Designing an antibody Fv against a DUF2442 domain-containing protein from Terriglobus

The target, whose residues carry no prefix: MSAEIAEEELRAAEQRWEDETGCYPSATDVRFDQNWRRIIVKLSTGLEIALDPLHYRGFEAASDAALSNIEISGIGYELFFPLLDEGIWLPNTFRDSFPNLRTPGEVKQVVEDKLAA

The starting Fv, with chains prefixed H: and L: and each numbered sequentially: VH: DVQLQESGPSLVKPSQTLSLTCSVTGDSITRGYWSWIRKFPGNRLEYMGYVNYDGNTYYNPSLKSRISITRDTSKNQYYLDLNSVTTEDTATYYCANRSGRYWGQGTLVTVSA VL: DIVLTQSPATLSVTPGNSVSLSCRASQSVKPFLHWYQQKSHESPRLLIKYADELHSGIPSRFRGRGRGTRFRLSINSVETEDFGMYFCQQSLTQPKTFGGGTKLEIK

Backbone model:
Amino acid sequence: MSAEIAEEELRAAEQRWEDETGCYPSATDVRFDQNWRRIIVKLSTGLEIALDPLHYRGFEAASDAALSNIEISGIGYELFFPLLDEGIWLPNTFRDSFPNLRTPGEVKQVVEDKLAA
Amino acid sequence: DVQLQESGPSLVKPSQTLSLTCSVTGDSITRGYWSWIRKFPGNRLEYMGYVNYDGNTYYNPSLKSRISITRDTSKNQYYLDLNSVTTEDTATYYCANRSGRYWGQGTLVTVSA
Amino acid sequence: DIVLTQSPATLSVTPGNSVSLSCRASQSVKPFLHWYQQKSHESPRLLIKYADELHSGIPSRFRGRGRGTRFRLSINSVETEDFGMYFCQQSLTQPKTFGGGTKLEIK
């Protein structure tokens, strides 16, 4: 069949993704803390991180109900909020200085503090 | 439970504005992202843009000078306006949410002289 | 824009046999690759999200694989209701883009 992907080529692509991403912890559990207004993520390493919705574009006007409805998808690398139709891609958070955060000038100081997860 | 339905004219003349309405039931358009997508003859799909919960928009650069997406939260509807249409804009137009879980039935719009 | 190239363009199969459809991306889309089915006179229907996650209500005979620039949709034991168009779609970068589609038809 023309342009069919060979099994070896497919496995190589999957291995490369693992090599580039497997160093990042994945989410095993998630919740929204209403009093603190933080998204609490339990990582595969056993650590917990707290994400501030105000630092993510698209989340700043979200209701407590919308922030409390969270799905872990993308093999533990995405937090998806069905009521917002928004997602947080955790490897981007770790690697790219949180690209879903607010304007760069205000949050650059905070980025290094969040990379410790 | 979430349903989307497109409405509007099925025939538009060249150089006119194509205007469509998407009516949403079962969820509020003040939540999430609400998109327009079109399918050309020959099965090519094109993502046109969205309006989100804050009323902010994104437009595909290929359409940027001609496209406008607006909403009316009191009617729970959002709209597509595509200016200066040509026969190449003949397509089936769909409204859909960002995740692609919910789509309207689609409406064929033919642009012909 | 990220170009998605689907192959083959048409795939003829006898019901009960298994098939695979390919999607190649011009640059990495990580796992942000989704699969849709569209039957005649119907809207697109989400099948697989994030390369390999089965959407709610989709039969387990559908399976997605892949990462980066190489993705596959497999259908084990094709049923008569499976005939139609299949599209891959990337959501990593704007504008979101679709592949050209694979038509699955009865042999």
């Amino acid at each position: 069949m023309s342009a069919e992907i060979a099994e070896e080529e497919l496995r190589a692509a999957e291995q490369r993704w693992e090599d580039e991403t497997g160093c990042y912890p994945s989410a095993t559990d998630v919740r929204f803390d209403q009093n603190w207004r933080r998204i609490i993520v339990k990582l595969s390493t056993g650590l917990e991180i707290a994400l501030d919705p105000l630092h993510y574009r698209g989340f700043e006007a979200a209701s407590d109900a919308a922030l409390s409805n969270i799905e872990i998808s993308g093999i533990g690398y995405e937090l998806f909020f069905p009521l917002l139709d928004e997602g947080i891609w955790l490897p981007n958070t770790f690697r790219d200085s949180f690209p879903n955060l607010r304007t760069p000038g205000e949050v650059k100081q905070v980025v290094e503090d969040k990379l410790a997860a | 439970d979430v349903q989307l339905q497109e409405s509007g004219p099925s025939l538009v003349k060249p150089s006119q504005t194509l205007s469509l309405t998407c009516s949403v039931t079962g969820d509020s358009i003040t939540r999430g992202y609400w998109s327009w997508i079109r399918k050309f003859p020959g099965n090519r799909l094109e993502y046109m843009g969205y309006v989100n919960y804050d009323g902010n928009t994104y437009y595909n650069p290929s359409l940027k000078s001609r496209i406008s997406i607006t909403r009316d939260t009191s009617k729970n509807q959002y709209y597509l306006d595509l200016n200066s249409v040509t026969t190449e804009d003949t397509a089936t137009y769909y409204c859909a949410n960002r995740s692609g879980r919910y789509w309207g039935q689609g409406t064929l719009v033919t642009v012909s002289a | 824009d990220i170009v998605l190239t689907q192959s083959p363009a048409t795939l003829s199969v006898t019901p009960g046999n298994s098939v695979s459809l390919s999607c190649r991306a011009s640059q990495s889309v990580k796992p942000f690759l989704h699969w849709y089915q569209q039957k005649s006179h119907e809207s697109p229907r989400l099948l697989i999200k994030y390369a390999d996650e089965l959407h709610s209500g989709i039969p387990s005979r559908f399976r997605g694989r892949g990462r980066g620039t190489r993705f596959r949709l497999s259908i084990n034991s094709v049923e008569t209701e499976d005939f139609g168009m299949y599209f891959c779609q990337q959501s990593l970068t704007q504008p979101k883009t679709f592949g050209g589609g694979t038509k699955l038809e009865i042999k």

All structures and verdicts on binding here come from prediction, not measurement.

Problem: With the starting design as the template, what does H:D54M + H:R98S, in CDR-H2 and CDR-H3, do?

Solution: It ranks lower. H:D54 has no steady partner, but H:R98 lies against D85 and forms a salt bridge with E86. The candidate cannot be placed reliably, so blaming the lost charge is an inference.

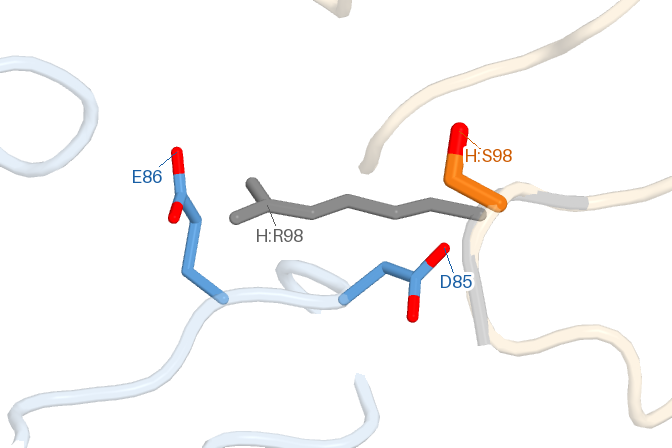
H:R98S is overlaid on the template's pose near D85 and E86, with the old side chain gray, the new one orange and target residues blue. Only one of the repeated predictions is pictured each time, with dashes for its possible hydrogen bonds; the discussion ignores those that don't recur across predictions.

Problem: What if CDR-H1 gains a positive charge while position 98 turns negative, in H:G32R + H:R98D?

Solution: This is predicted to be damaging, and no dependable pose emerges. Aspartate may repel D85 and E86, while arginine may crowd the spot where H:G32 skims L83, L84 and D85.

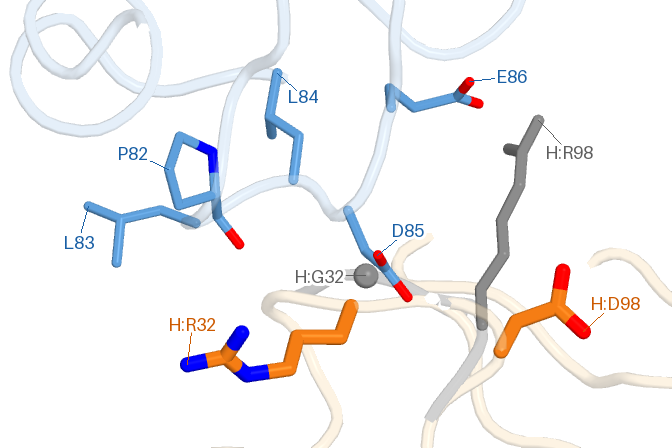
H:G32R + H:R98D is overlaid on the template's pose beside target residues P82 to E86.

Problem: How does L:P31Q + L:Y50F, in CDR-L1 and CDR-L2, fare?

Solution: It ranks worse, with an uncertain pose. L:P31 rests against W17 and W89, whose rings may suit polar glutamine poorly. Phenylalanine also lacks the hydroxyl with which L:Y50 hydrogen-bonds to E78.

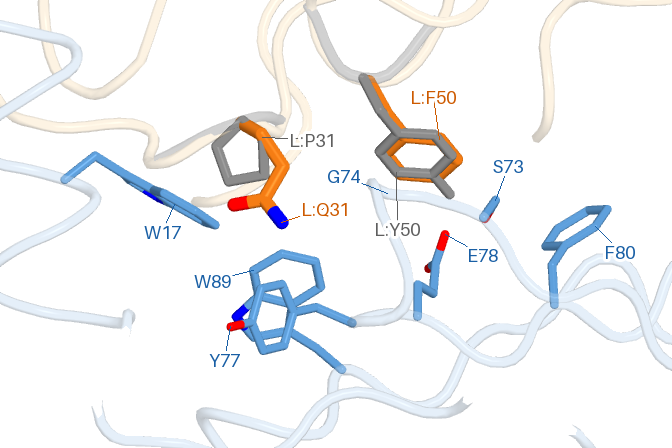
L:P31Q + L:Y50F is overlaid on the template's pose near W17, E78 and W89.

Problem: Do two serines, L:P31S + L:E53S, suit these same loops?

Solution: They are expected to hurt. In the template, L:E53 touches S73 and hydrogen-bonds to the backbone of G74 and I75. Serine may be too short there and too polar beside the tryptophans, though no trustworthy pose confirms either idea.

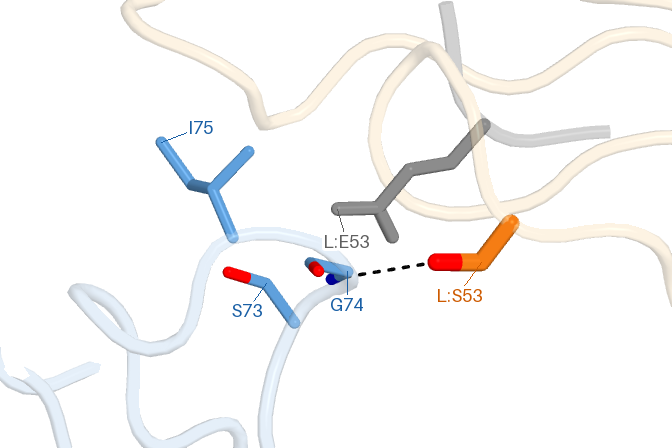
L:E53S is shown with S73, G74 and I75.

Problem: What about hydrophobic side chains in the heavy loops, H:D54L + H:R98W?

Solution: The candidate ranks lower and has no settled placement. Tryptophan offers bulk but cannot replace the salt bridge to E86. Three different replacements now suggest that position 98 needs its positive charge, although each comes with a second change.

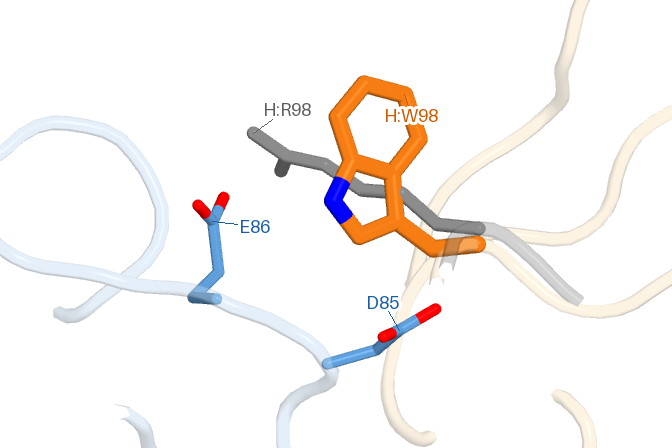
H:R98W is overlaid on the template's pose by D85 and E86.

Problem: What follows from L:Y50T + L:D52I, both in CDR-L2?

Solution: The pair is predicted to be tolerated, ranking about level, and the template stays. Threonine keeps contact with G74 but gives up S73 and E78. Isoleucine settles against I75, which aspartate only grazes, so new hydrophobic contact may offset the loss.

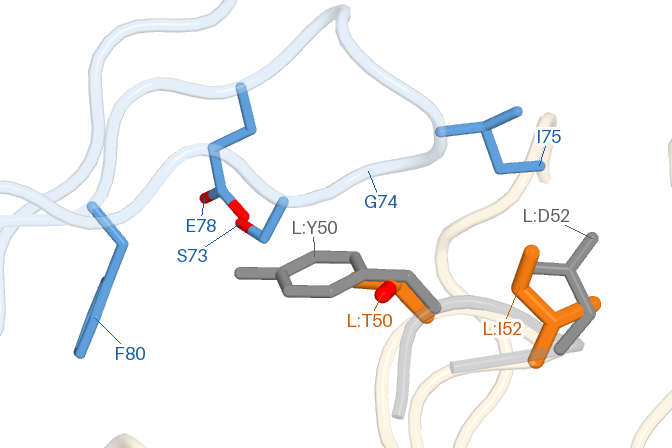
L:Y50T + L:D52I is shown with S73, G74, I75 and E78.

Problem: How does H:G32I + H:R98K, in CDR-H1 and CDR-H3, compare?

Solution: It ranks higher and becomes the template. Lysine preserves the backbone hydrogen bond to D85 and the salt bridge to E86, while isoleucine adds nonpolar packing against L83. Elsewhere, H:S99 meets F80 and H:R101 pairs with E71, though L:E53 loses its bond to I75. Added packing with the charge retained plausibly explains the gain, but neither change earns the credit alone.

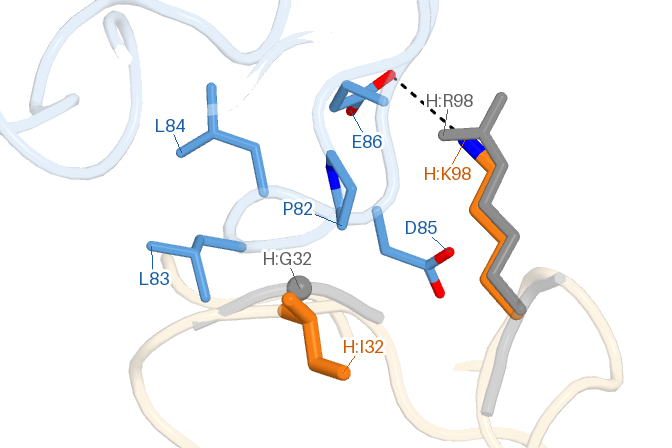
H:G32I + H:R98K is shown with L83, D85 and E86.

Problem: What happens with H:Y33N + L:P31E, in the first CDR of each chain?

Solution: The changes are expected to hurt, and the binding mode is unresolved. H:Y33 only brushes L84 in this template. Glutamate would put a charge where proline meets W17 and W89, which seems the likelier cost.

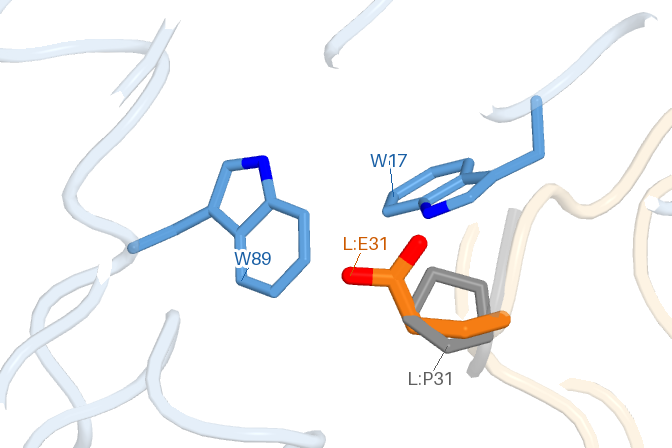
L:P31E is overlaid on the template's pose beside W17 and W89.

Problem: What comes of replacing a tyrosine in each second CDR, H:Y53L + L:Y50N?

Solution: The ranking is essentially unchanged, so the template is kept. Leucine gives up only glancing contact with E60 and A61. Asparagine loses the ring's packing but still hydrogen-bonds to E78. Like charges also draw close, L:K30 to the target's R95 and L:E53 to E78. Neither tyrosine appears essential in this template.

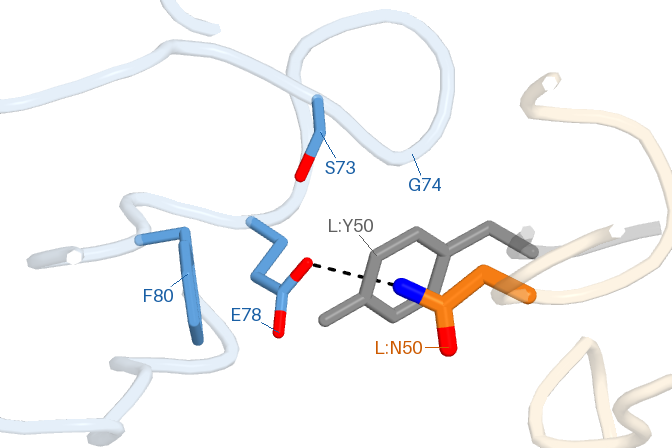
L:Y50N is shown with S73, G74, E78 and F80.

Problem: Suppose CDR-H3 takes two tyrosines, H:K98Y + H:R101Y. What then?

Solution: The candidate ranks far lower and finds no convincing pose. H:K98 pairs with E86, while H:R101 pairs with E71 and leans on F80. Neutral rings can make neither salt bridge, which probably explains the large drop.

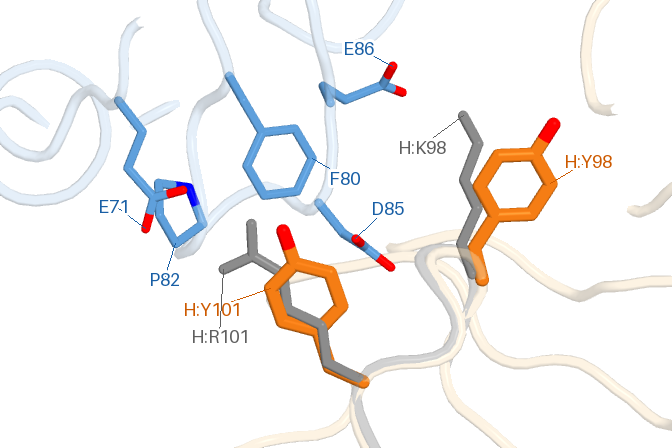
H:K98Y + H:R101Y is overlaid on the template's pose near E71, F80 and E86.

Problem: And tyrosines at uncharged positions in CDR-H1 and CDR-H3, H:I32Y + H:S99Y?

Solution: These are predicted to be severely damaging. H:I32 sits against L83, and the small H:S99 fits beside F80 while hydrogen-bonding to D85. Large rings may overfill these spaces, but the modelled complex is too uncertain to show it.

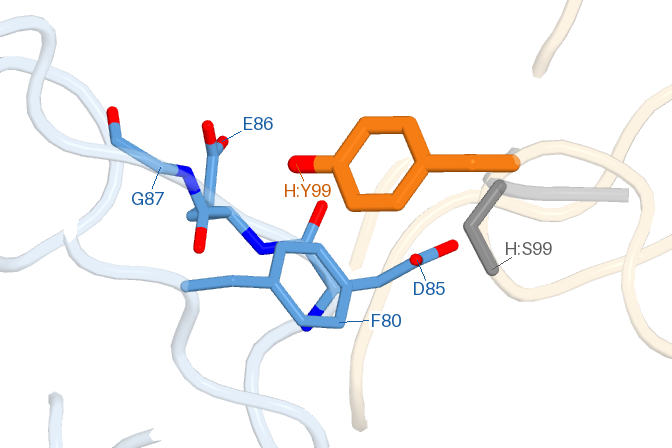
H:S99Y is overlaid on the template's pose near F80 and D85.

Problem: Where does H:R31I + L:P31V, in CDR-H1 and CDR-L1, land?

Solution: It ranks far better and is the new template. H:R31 only skims L83 and L84, and isoleucine has no steady contact. Valine, like proline, lies against W17 and W89. Meanwhile L:E53 loses its bond to G74, and L:R65 its packing against E14. A compact, branched hydrophobe may suit the tryptophans, but the contacts do not explain so large a gain.

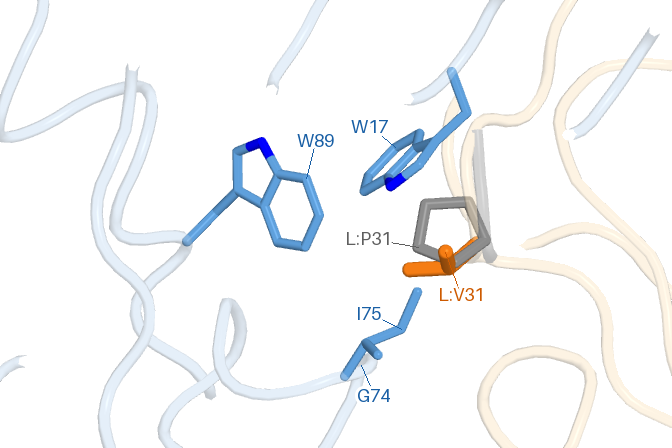
L:P31V is shown with W17, G74, I75 and W89.

Problem: What is the effect of H:D54S + L:V31Y, in CDR-H2 and CDR-L1?

Solution: It ranks far worse. Serine removes a negative charge near E60, and tyrosine reaches I75 as well as both tryptophans. However, L:R67 loses I75, and L:E53 trades its bond to S73 for one to G74, while L:R65 regains packing against E14. The ring may displace its neighbours, so more contact at one position need not improve the interface.

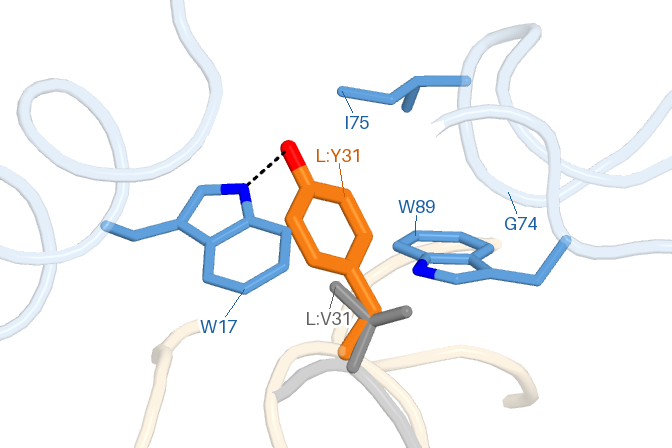
L:V31Y is shown with W17, G74, I75 and W89.

Problem: How about H:Y33S + L:Q94R, in CDR-H1 and CDR-L3?

Solution: The pair is predicted to be advantageous and is carried into the template. Beforehand, H:Y33 touches D85 and E86 and hydrogen-bonds to the latter, whereas serine keeps only D85. H:Y53 now reaches L84 and E86 and bonds to the backbone of G58, perhaps because serine makes room. Neither L:Q94 nor L:R94 has a steady contact, though added positive charge might suit this acidic target.

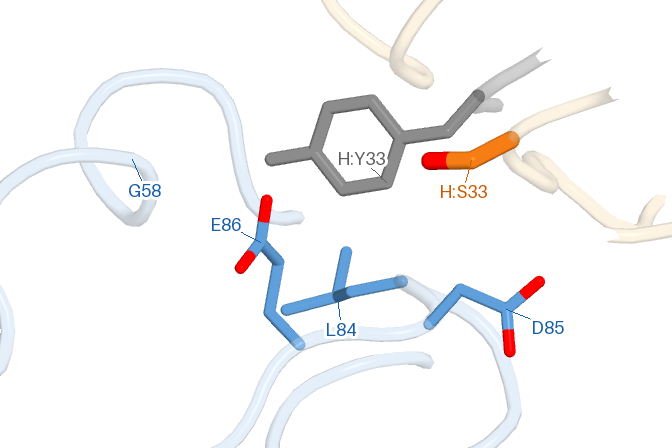
H:Y33S is shown with G58, L84, D85 and E86.

Problem: What if CDR-H1 regains its arginine while CDR-L1 takes tyrosine, H:I31R + L:V31Y?

Solution: This is expected to hurt badly, and the pose becomes unreliable. H:I31 hardly meets L83 and L84, whereas L:V31 nestles among W17, G74 and W89. Crowding by tyrosine is plausible, but arginine may contribute.

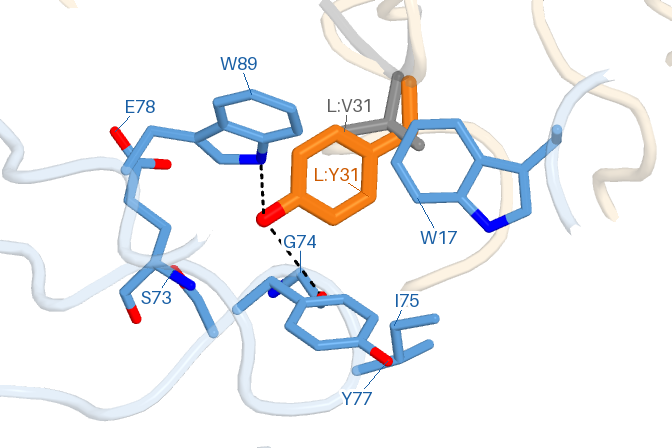
L:V31Y is shown among W17, G74, Y77 and W89.

Problem: How does H:D54S + L:V31Y behave now that the template carries H:S33 and L:R94?

Solution: Again it ranks far lower. Serine lies against E60 without the repulsion. Tyrosine keeps W89 and hydrogen-bonds to E78 but leaves W17 and G74. H:Y53 shifts from G58 and E86 toward A62, and L:E53 regains its bond to G74. Tyrosine at L:31 is the common suspect in three steep falls, although it is never tested alone.

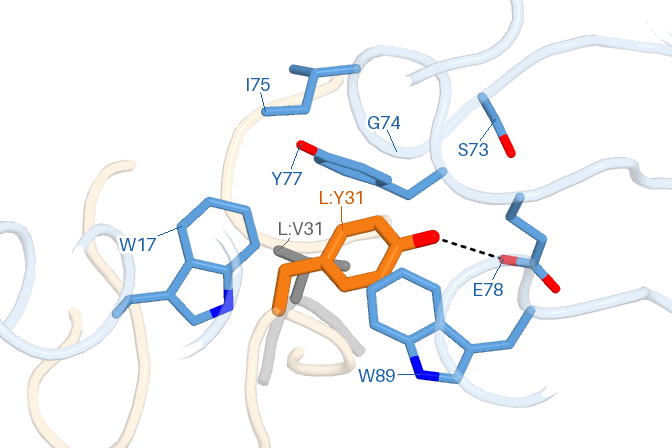
L:V31Y is shown with W17, G74, E78 and W89.

The best design ranks far higher than the start and has a confidently predicted interface. It carries H:R31I + H:G32I + H:Y33S + H:R98K + L:P31V + L:Q94R.

Its sequence: VH: DVQLQESGPSLVKPSQTLSLTCSVTGDSITIISWSWIRKFPGNRLEYMGYVNYDGNTYYNPSLKSRISITRDTSKNQYYLDLNSVTTEDTATYYCANKSGRYWGQGTLVTVSA VL: DIVLTQSPATLSVTPGNSVSLSCRASQSVKVFLHWYQQKSHESPRLLIKYADELHSGIPSRFRGRGRGTRFRLSINSVETEDFGMYFCQQSLTRPKTFGGGTKLEIK

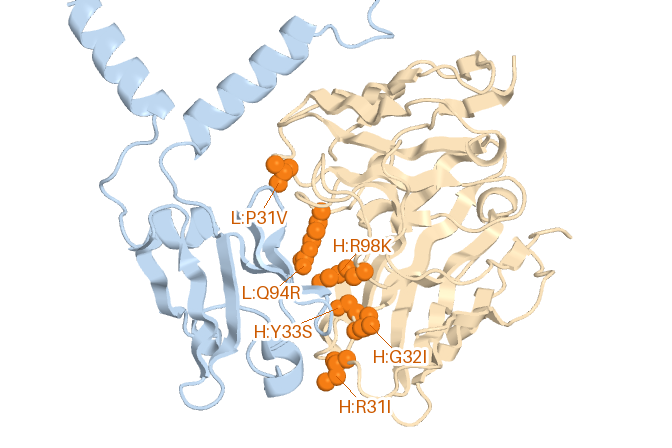
The whole final complex shows the target in pale blue, the binder in pale orange and side chains that differ from the start as orange spheres.

What, then, does this target want? The predictions favor positive side chains at H:98 and H:101, facing E86 and E71, with a small hydrogen-bonding residue at H:99 beside F80 and D85. They favor a compact hydrophobe such as valine at L:31, against W17 and W89. Isoleucine at H:32 and serine at H:33 each accompany a gain, the latter with H:Y53 reaching G58, L84 and E86. Position L:50 can accept smaller polar residues.

The light framework also carries the modelled interface, although no candidate tests it. L:R24 and L:R70 pair with E9, L:R65 and L:R72 pair with E7, and together they cover I5 and L10.

The predictions argue against removing the positive charges of CDR-H3, putting bulky rings at H:32 and H:99, or placing polar, charged or large aromatic side chains at L:31. Because all changes come in pairs, each preference for a single position remains an inference.